# Antibody recognition of a helix-turn-helix regulator

The helix-turn-helix transcriptional regulator from Candidatus Saccharibacteria bacterium poses a problem of mixed chemistry. Its helices set nonpolar side chains beside charged ones, and its loops expose backbone, so a binder must cover hydrocarbon without stranding polar groups. Structures and binding changes here are computed, not measured.

Target: MNKSIGKKLQQARQRKGLTQAEVAKRAGTNTNYYAKLERGEAVPSLKMLEKIVKALGVKSSDVLPF

Starting antibody Fv: VH: QVQLVQSGAEVKKPGASVKVSCKASGYTSTGYNDVWVRQAPGQGLEWMGDLSFLLGLAFYSENFKGRVTMTRDTSTSTVYMELSSLRSEDTAVYYCARTPDSTFTPAHWGQGTLVTVSS VL: DIQMTQSPSSLSASVGDRVTITCQASQDVYNELSWYQQKPGKAPKLLIYYANRLADGVPSRFSGSGSGQDYTLTISSLQPEDFATYYCLQHLGQPETFGQGTKLEIK

The predicted pose of the binder on its target:
Amino acid sequence: MNKSIGKKLQQARQRKGLTQAEVAKRAGTNTNYYAKLERGEAVPSLKMLEKIVKALGVKSSDVLPF
Amino acid sequence: QVQLVQSGAEVKKPGASVKVSCKASGYTSTGYNDVWVRQAPGQGLEWMGDLSFLLGLAFYSENFKGRVTMTRDTSTSTVYMELSSLRSEDTAVYYCARTPDSTFTPAHWGQGTLVTVSS
Amino acid sequence: DIQMTQSPSSLSASVGDRVTITCQASQDVYNELSWYQQKPGKAPKLLIYYANRLADGVPSRFSGSGSGQDYTLTISSLQPEDFATYYCLQHLGQPETFGQGTKLEIK
Repeated sequence: MNKSIGKKLQQARQRKGLTQAEVAKRAGTNTNYYAKLERGEAVPSLKMLEKIVKALGVKSSDVLPF
Repeated sequence: QVQLVQSGAEVKKPGASVKVSCKASGYTSTGYNDVWVRQAPGQGLEWMGDLSFLLGLAFYSENFKGRVTMTRDTSTSTVYMELSSLRSEDTAVYYCARTPDSTFTPAHWGQGTLVTVSS
Repeated sequence: DIQMTQSPSSLSASVGDRVTITCQASQDVYNELSWYQQKPGKAPKLLIYYANRLADGVPSRFSGSGSGQDYTLTISSLQPEDFATYYCLQHLGQPETFGQGTKLEIK
């Protein structure tokens, strides 16, 4: 799950033309932490996922495997 | 101004199920994350799981081994937590809480529902 | 899972004292940490979110500080109504986890 979500987050970010730092700033989270999420190295809480989905301006279906 | 009102206390036998309701009033339900937390007598707080309206997902603590289910009825602004295959160690006060978008932190709490599991 | 360890487990203090309670995470939680007050028979009440932000309606004698793995709740001048148990909660990782609690008794 984490690896699949991380790749979808990366793809969504790249389609929006945003850097990892820009997404982290919009989400109110740390850039290094966000980078870990994209690499599948962290298991985010649902609250953290909500912050990031809102920061990317995408639908949850765009980044979640379900 | 958000109020969360939970269903009343319940007494259950081992092996039964309990379904606790949590009704929100004085607030719109969009963008919220609903959390359930329990507290056994004399013990600390235990996170059980949460339900994200935005993401359409729930996550449950592995400590419950699939015995917990959380659902939402938007037409009545009510969230439910159902715990099955009850054991005596499930005796606790069960709290619902709601996380507003502004803090992303459980800020509105229900009054608690005592569930007693006894033979 | 991210473990949250609070210190001390309990303490006694007098009205007017400065009280500090600490919470150590097993890994960096990037300020995704909150503090709660719970009085006997009552639901928890949010005091501090995002490590150092005061929740609405909470007296300014409460403050939060820290970063990384180490976080502190401070009550600058203890009042009789501050008798309670205090918990930290991390919101970074799944599952979210509480500290074990700190019971504060007023002498």

Numbering is sequential along each chain. Binder residues are marked VH or VL, and unmarked residues belong to the target. Initially, CDR-H2 covers the helix around Leu46, CDR-H3 meets its lysines, CDR-L1 touches Tyr33, and CDR-L3 pairs with the backbone of Val43 and Ser45.

1. Applied to the starting design, VH Asp101 to Glu is predicted to be roughly binding-neutral. The longer CDR-H3 acid keeps the salt bridge to Lys54, rests against that lysine and no longer crowds the like-charged Glu50. This apparent relief brings no clear benefit, and the starting design remains the current lead.

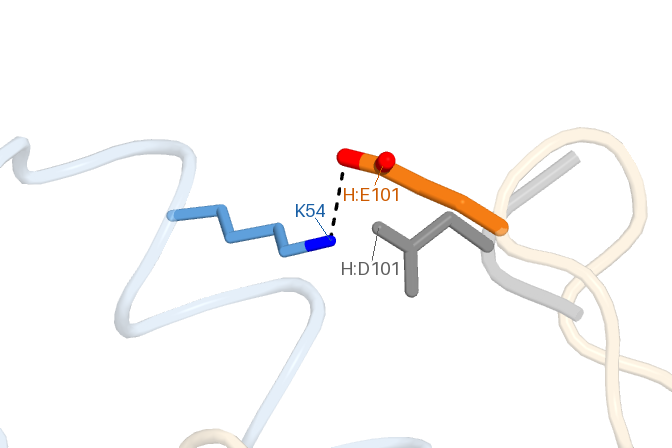
VH Asp101 to Glu beside Lys54, with the old side chain gray, the new one orange and the target blue. The close-ups each come from a single predicted structure, whose polar contacts are dashed; the description keeps to bonds found in a majority of the models.

2. With VL Gly93 to Ser, the binder likely ranks above the current lead. The CDR-L3 glycine only grazes Val43, Pro44 and Ser45, whereas serine hydrogen-bonds to Tyr33. A small polar group seems to suit this tyrosine, and the substitution is carried forward.

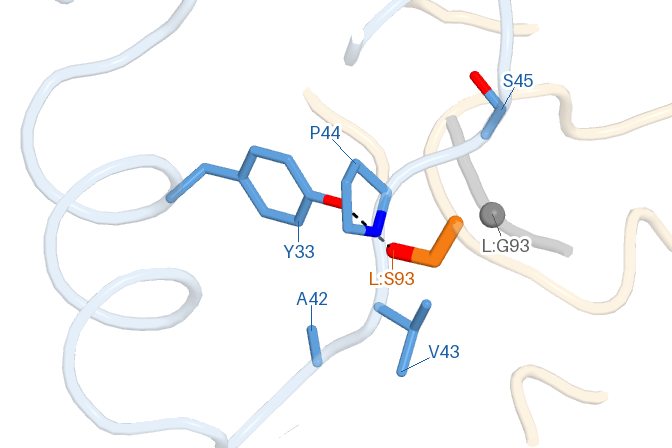
VL Gly93 to Ser near Tyr33 and the loop from Ala42 to Ser45.

3. VL Tyr30 to Asn is predicted to be strongly affinity-reducing. The CDR-L1 ring lies against target Asn30 and Tyr33, while the amide instead hydrogen-bonds to Thr29. In this setting, the new bond apparently cannot repay the lost packing.

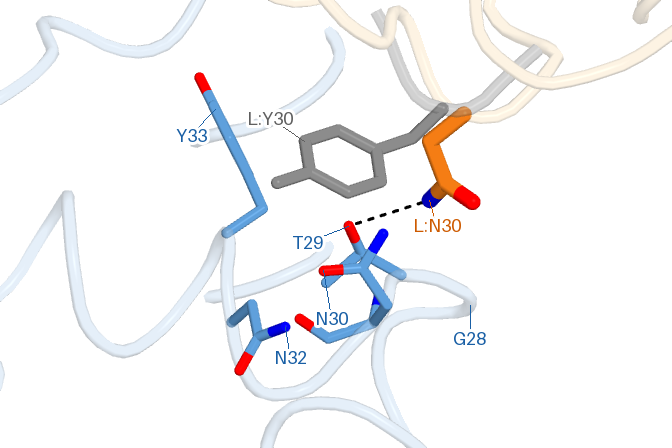
VL Tyr30 to Asn near target Thr29, Asn30 and Tyr33.

4. Carrying VH Ser52 to Asp, the binder forms a weaker modelled interaction than the current lead. Serine touches Leu46 and hydrogen-bonds to Glu50, but the variant docks differently, with aspartate against Lys25. Repulsion from Glu50 plausibly drives the move.

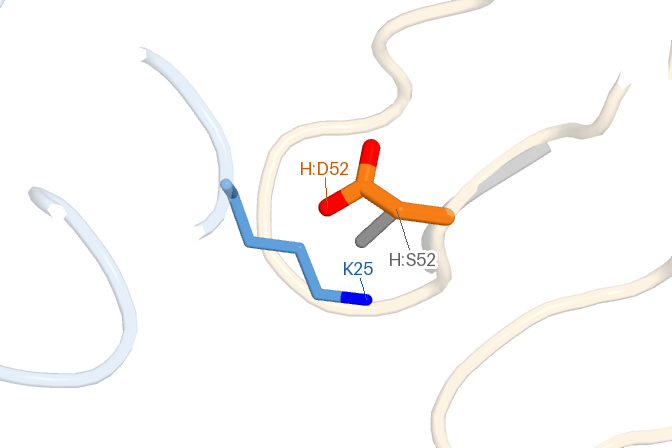
VH Ser52 to Asp near Lys25, with the old binder laid onto the new pose.

5. Prediction places VH Leu55 to Phe with VH Pro100 to Gln far below the current lead. Phenylalanine keeps leucine's contacts with Leu49, Glu50, Val53 and Ser60 and adds Leu46 and Leu64, while glutamine loses proline's faint touch on Lys47. The VH Asn33 hydrogen bond to Glu50 and the VH Asp101 salt bridge to Lys47 disappear. Either added bulk or a loosened CDR-H3 could be responsible.

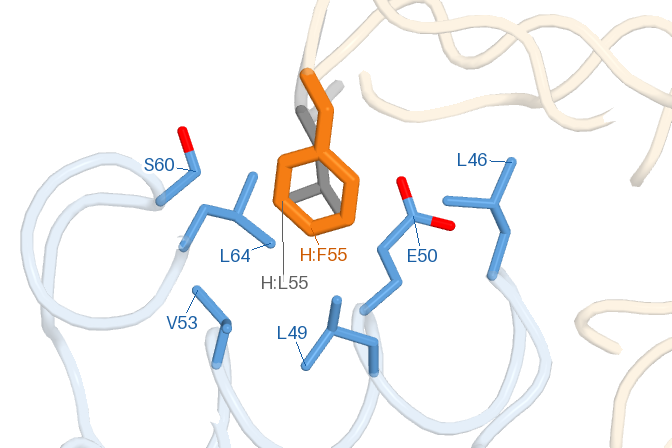
VH Leu55 to Phe among Leu46, Leu49, Val53 and Leu64.

6. VH Thr99 to Ala produces looser predicted binding than the current lead. Threonine rests against Lys47, whereas alanine makes no lasting contact. VH Phe104 gains a backbone hydrogen bond to that lysine, but VH Asp101 loses its salt bridge, suggesting that threonine helps seat Lys47.

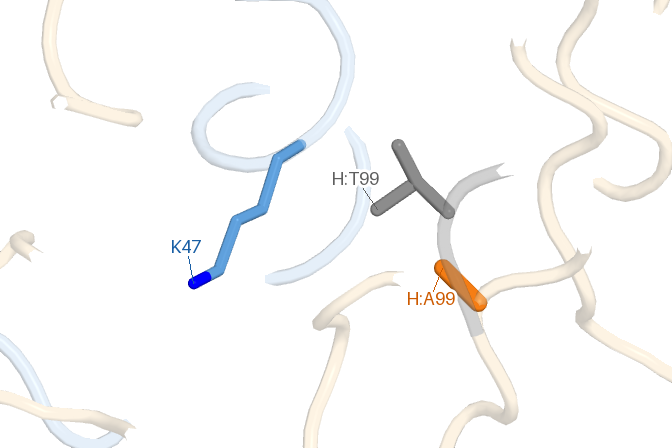
VH Thr99 to Ala beside Lys47.

7. Applied together, VH Asp50 to Met and VL Ser93 to Gly are predicted to disfavor binding sharply. They replace an acid lying against Leu46 and remove the serine that bonds to Tyr33. The variant cannot be placed reliably, so its new contacts are unknown.

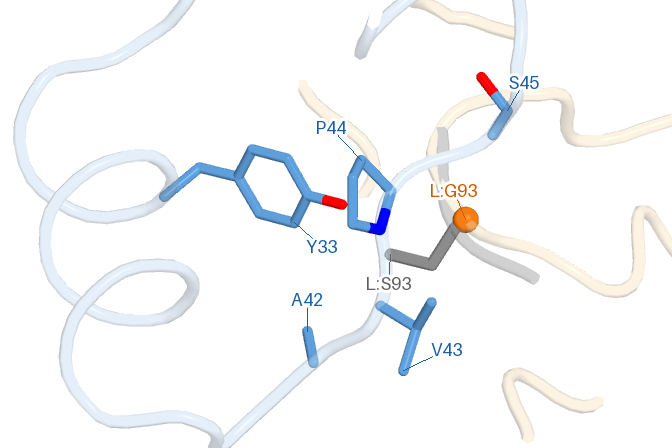
VL Ser93 to Gly near Tyr33, with the variant laid onto the earlier pose.

8. With VH Asp50 to Tyr and VL Glu96 to Gln, the binder likely ranks far below the current lead. The acids touch Leu46 and Ser45, respectively, and both pair with Lys47 in the starting design. Lost negative charge or the bulky ring may matter, but no dependable arrangement emerges to show which.

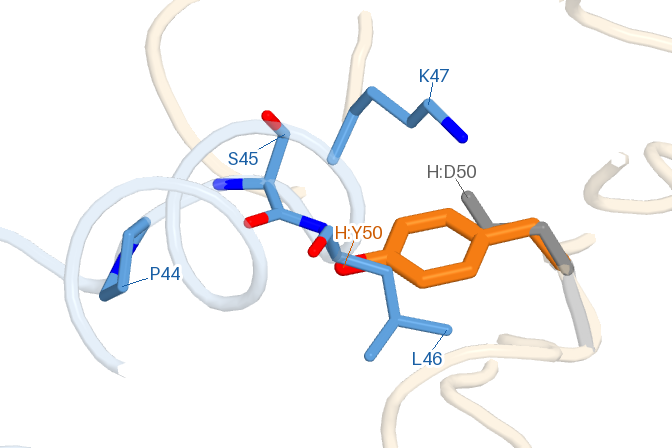
VH Asp50 to Tyr near Leu46 and Lys47, with the variant laid onto the earlier pose.

9. VH Pro100 to Gly with VH Phe104 to Ile is computed to be affinity-reducing. Glycine gives up proline's marginal contact with Lys47, and isoleucine touches only Lys47 where phenylalanine also reaches Lys51. Greater loop flexibility and poorer coverage of the lysine stems are both plausible costs.

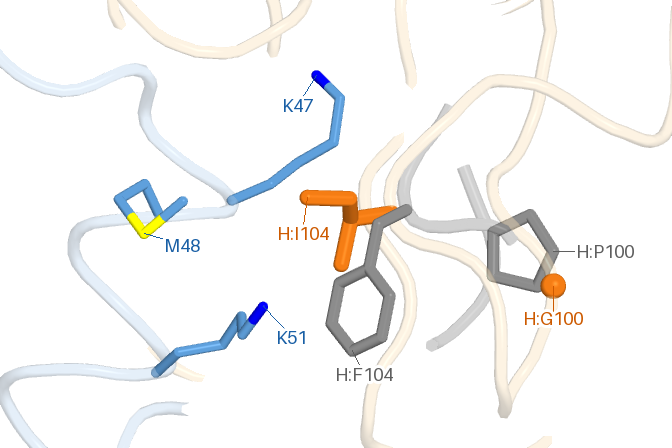
VH Pro100 to Gly and VH Phe104 to Ile near Lys47, Met48 and Lys51.

10. Carrying VH Leu55 to Val, the binder is expected to interact far more weakly than the current lead. Valine retains Glu50 but trades Leu49, Val53 and Ser60 for Leu46 and Leu64. Since both side chains are nonpolar, reach and shape appear to matter here.

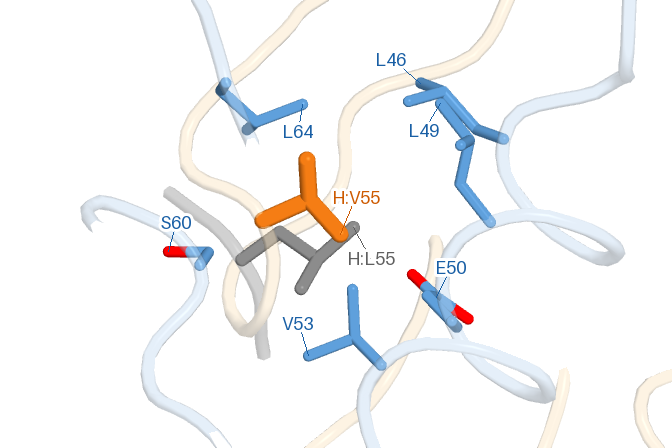
VH Leu55 to Val among Leu46, Leu49, Val53 and Leu64.

11. Modelling places VL Tyr30 to Arg with VL Gln94 to Val far below the current lead. Arginine still touches target Asn30 but loses Tyr33. Valine preserves the backbone pairing with Val43 but lacks glutamine's hydrogen bond to the Pro44 backbone. The trial cannot apportion the loss.

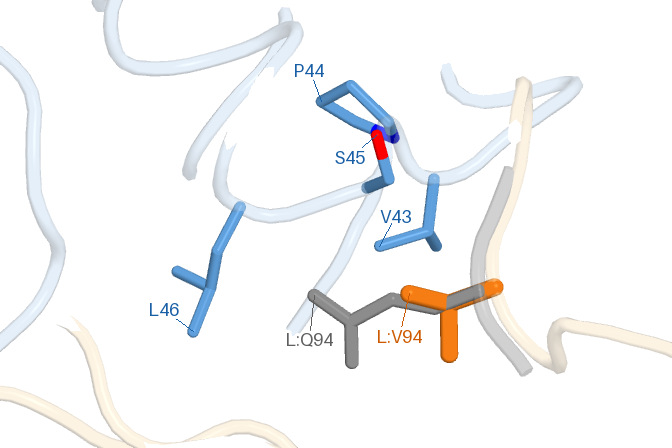
VL Gln94 to Val beside Val43, Pro44 and Ser45.

12. VL Tyr30 to Asn with VL Glu32 to Tyr produces tighter predicted binding than the current lead. Asparagine exchanges ring packing for hydrogen bonds to target Thr29 and Asn30. The new tyrosine keeps glutamate's contact with Met48, replaces its Lys51 salt bridge with a hydrogen bond, and bonds to the Gly28 backbone. Because asparagine alone fares poorly in trial 3, tyrosine accounts for the recovery, perhaps by bridging loop and helix. Both substitutions are kept.

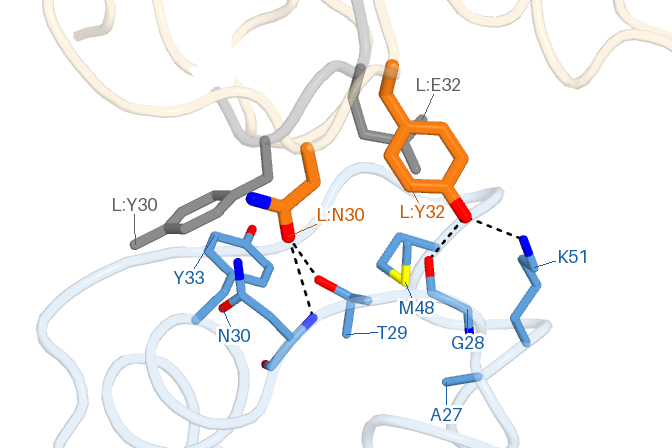
VL Tyr30 to Asn and VL Glu32 to Tyr near Gly28, Thr29, Met48 and Lys51.

13. Applied to the current lead, VH Ala58 to Ser and VL Ser93 to Gly are predicted to disfavor binding. Either residue at VH 58 merely brushes Leu46. Tyr33, however, loses hydrogen bonds to both VL Ser93 and the VL Leu92 backbone, which trial 2 suggests is the likelier cause.

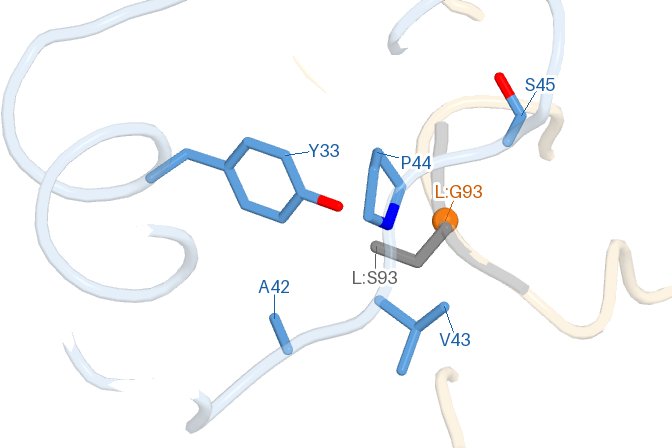
VL Ser93 to Gly near Tyr33, Val43, Pro44 and Ser45.

14. With VH Gly31 to Thr and VL Gln94 to Ala, the binder likely ranks above the current lead. Threonine retains glycine's backbone hydrogen bond to Lys47. Alanine gives up Pro44 and Ser45, keeps the backbone pairing with Val43 and touches Met1, while VH Phe59 gains contact with Ile5. Nonpolar packing near the target's amino terminus may help, though neither substitution is tested alone. Both are carried forward.

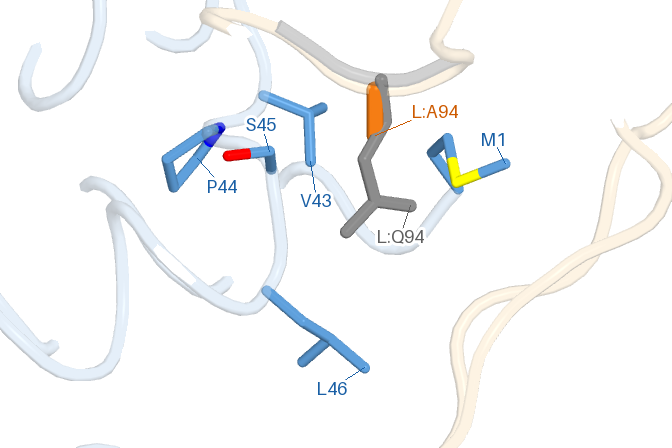
VL Gln94 to Ala near Met1, Val43 and Pro44.

15. VL Asn30 to Val is predicted to be about affinity-neutral. Packing against Thr29 replaces a hydrogen bond to it, and VL Asp28 gains a bond to target Asn30. The exchanges seem to balance, and asparagine stays.

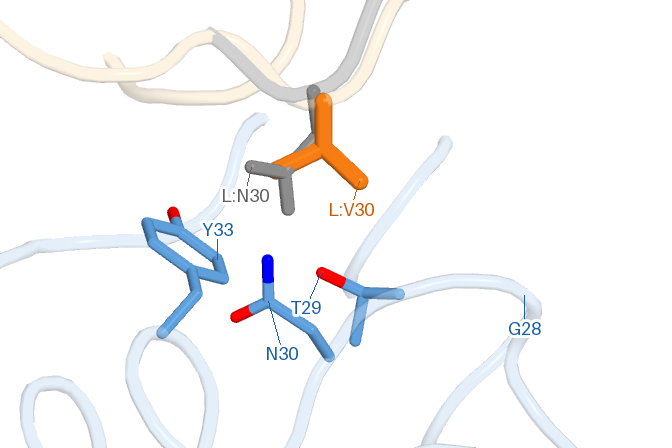
VL Asn30 to Val beside target Thr29 and Asn30.

16. Carrying VH Leu55 to Glu, the binder forms a far weaker predicted interaction than the current lead. Leucine lies against Leu49, Glu50 and Val53, where a carboxylate would probably suffer both desolvation and repulsion. The variant's placement is too uncertain to assign contacts.

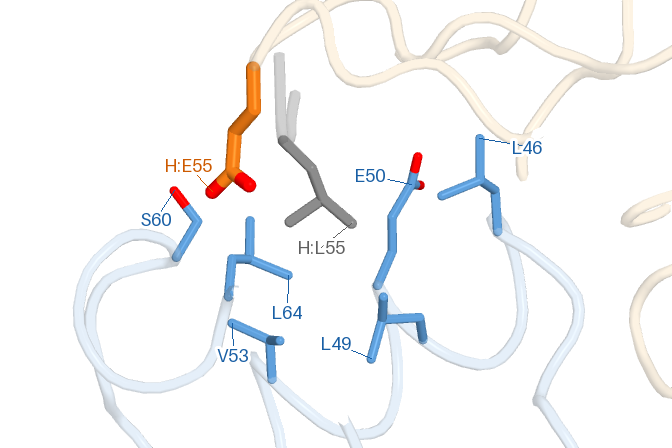
VH Leu55 to Glu near Leu49, Glu50 and Val53, with the variant laid onto the earlier pose.

17. Prediction places VH Ala58 to Trp with VH Phe104 to Leu about level with the current lead. Tryptophan, like alanine, scarcely reaches Leu46. Leucine loses phenylalanine's contact with Met48, and VL Tyr32 loses its bond to Lys51. Leucine still spans Lys47 and Lys51, however, which may suffice. Neither substitution is kept.

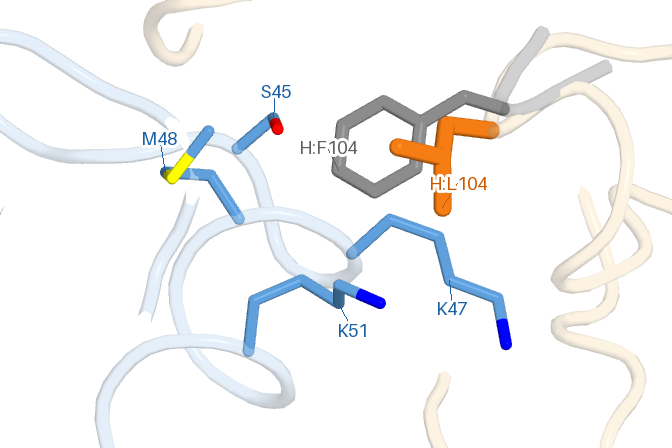
VH Phe104 to Leu near Lys47, Met48 and Lys51.

The best design overall comes from trial 14 and is predicted to bind far better than the start, with a confidently modelled interface. It combines VH Gly31 to Thr, VL Tyr30 to Asn, VL Glu32 to Tyr, VL Gly93 to Ser and VL Gln94 to Ala.

Final design: VH: QVQLVQSGAEVKKPGASVKVSCKASGYTSTTYNDVWVRQAPGQGLEWMGDLSFLLGLAFYSENFKGRVTMTRDTSTSTVYMELSSLRSEDTAVYYCARTPDSTFTPAHWGQGTLVTVSS VL: DIQMTQSPSSLSASVGDRVTITCQASQDVNNYLSWYQQKPGKAPKLLIYYANRLADGVPSRFSGSGSGQDYTLTISSLQPEDFATYYCLQHLSAPETFGQGTKLEIK

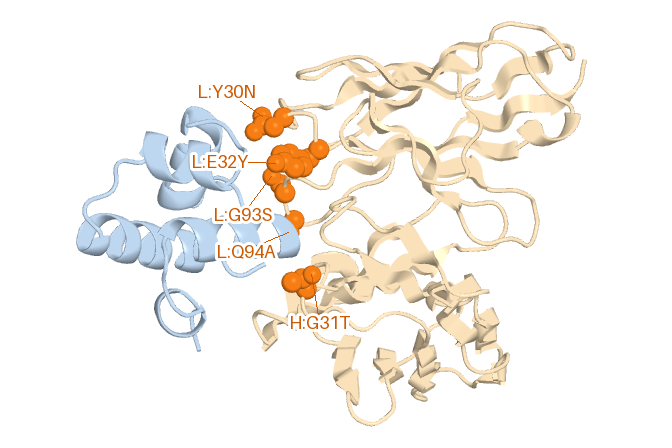
The final complex, with the target pale blue, the binder pale orange and the substituted side chains as orange spheres.

Along the helix from Leu46 to Val53, the predictions favor leucine at VH 55, a small neutral hydrogen-bonding residue at VH 52, and threonine at VH 99 against Lys47. Paired substitutions suggest, less directly, keeping the acids at VH 50 and VL 96, proline at VH 100, and a nonpolar group at VH 104 that spans Lys47 and Lys51.

In VL, they favor serine at position 93 as a partner for Tyr33, and tyrosine at VL 32 accompanied by asparagine or valine at VL 30. VL 94 pairs with Val43 through its backbone, so alanine can serve. The changes to avoid are putting an acid at VH 52 or VH 55 near Glu50, shortening VH 55 or VH 99, and removing the VL 30 ring without supplying one at VL 32.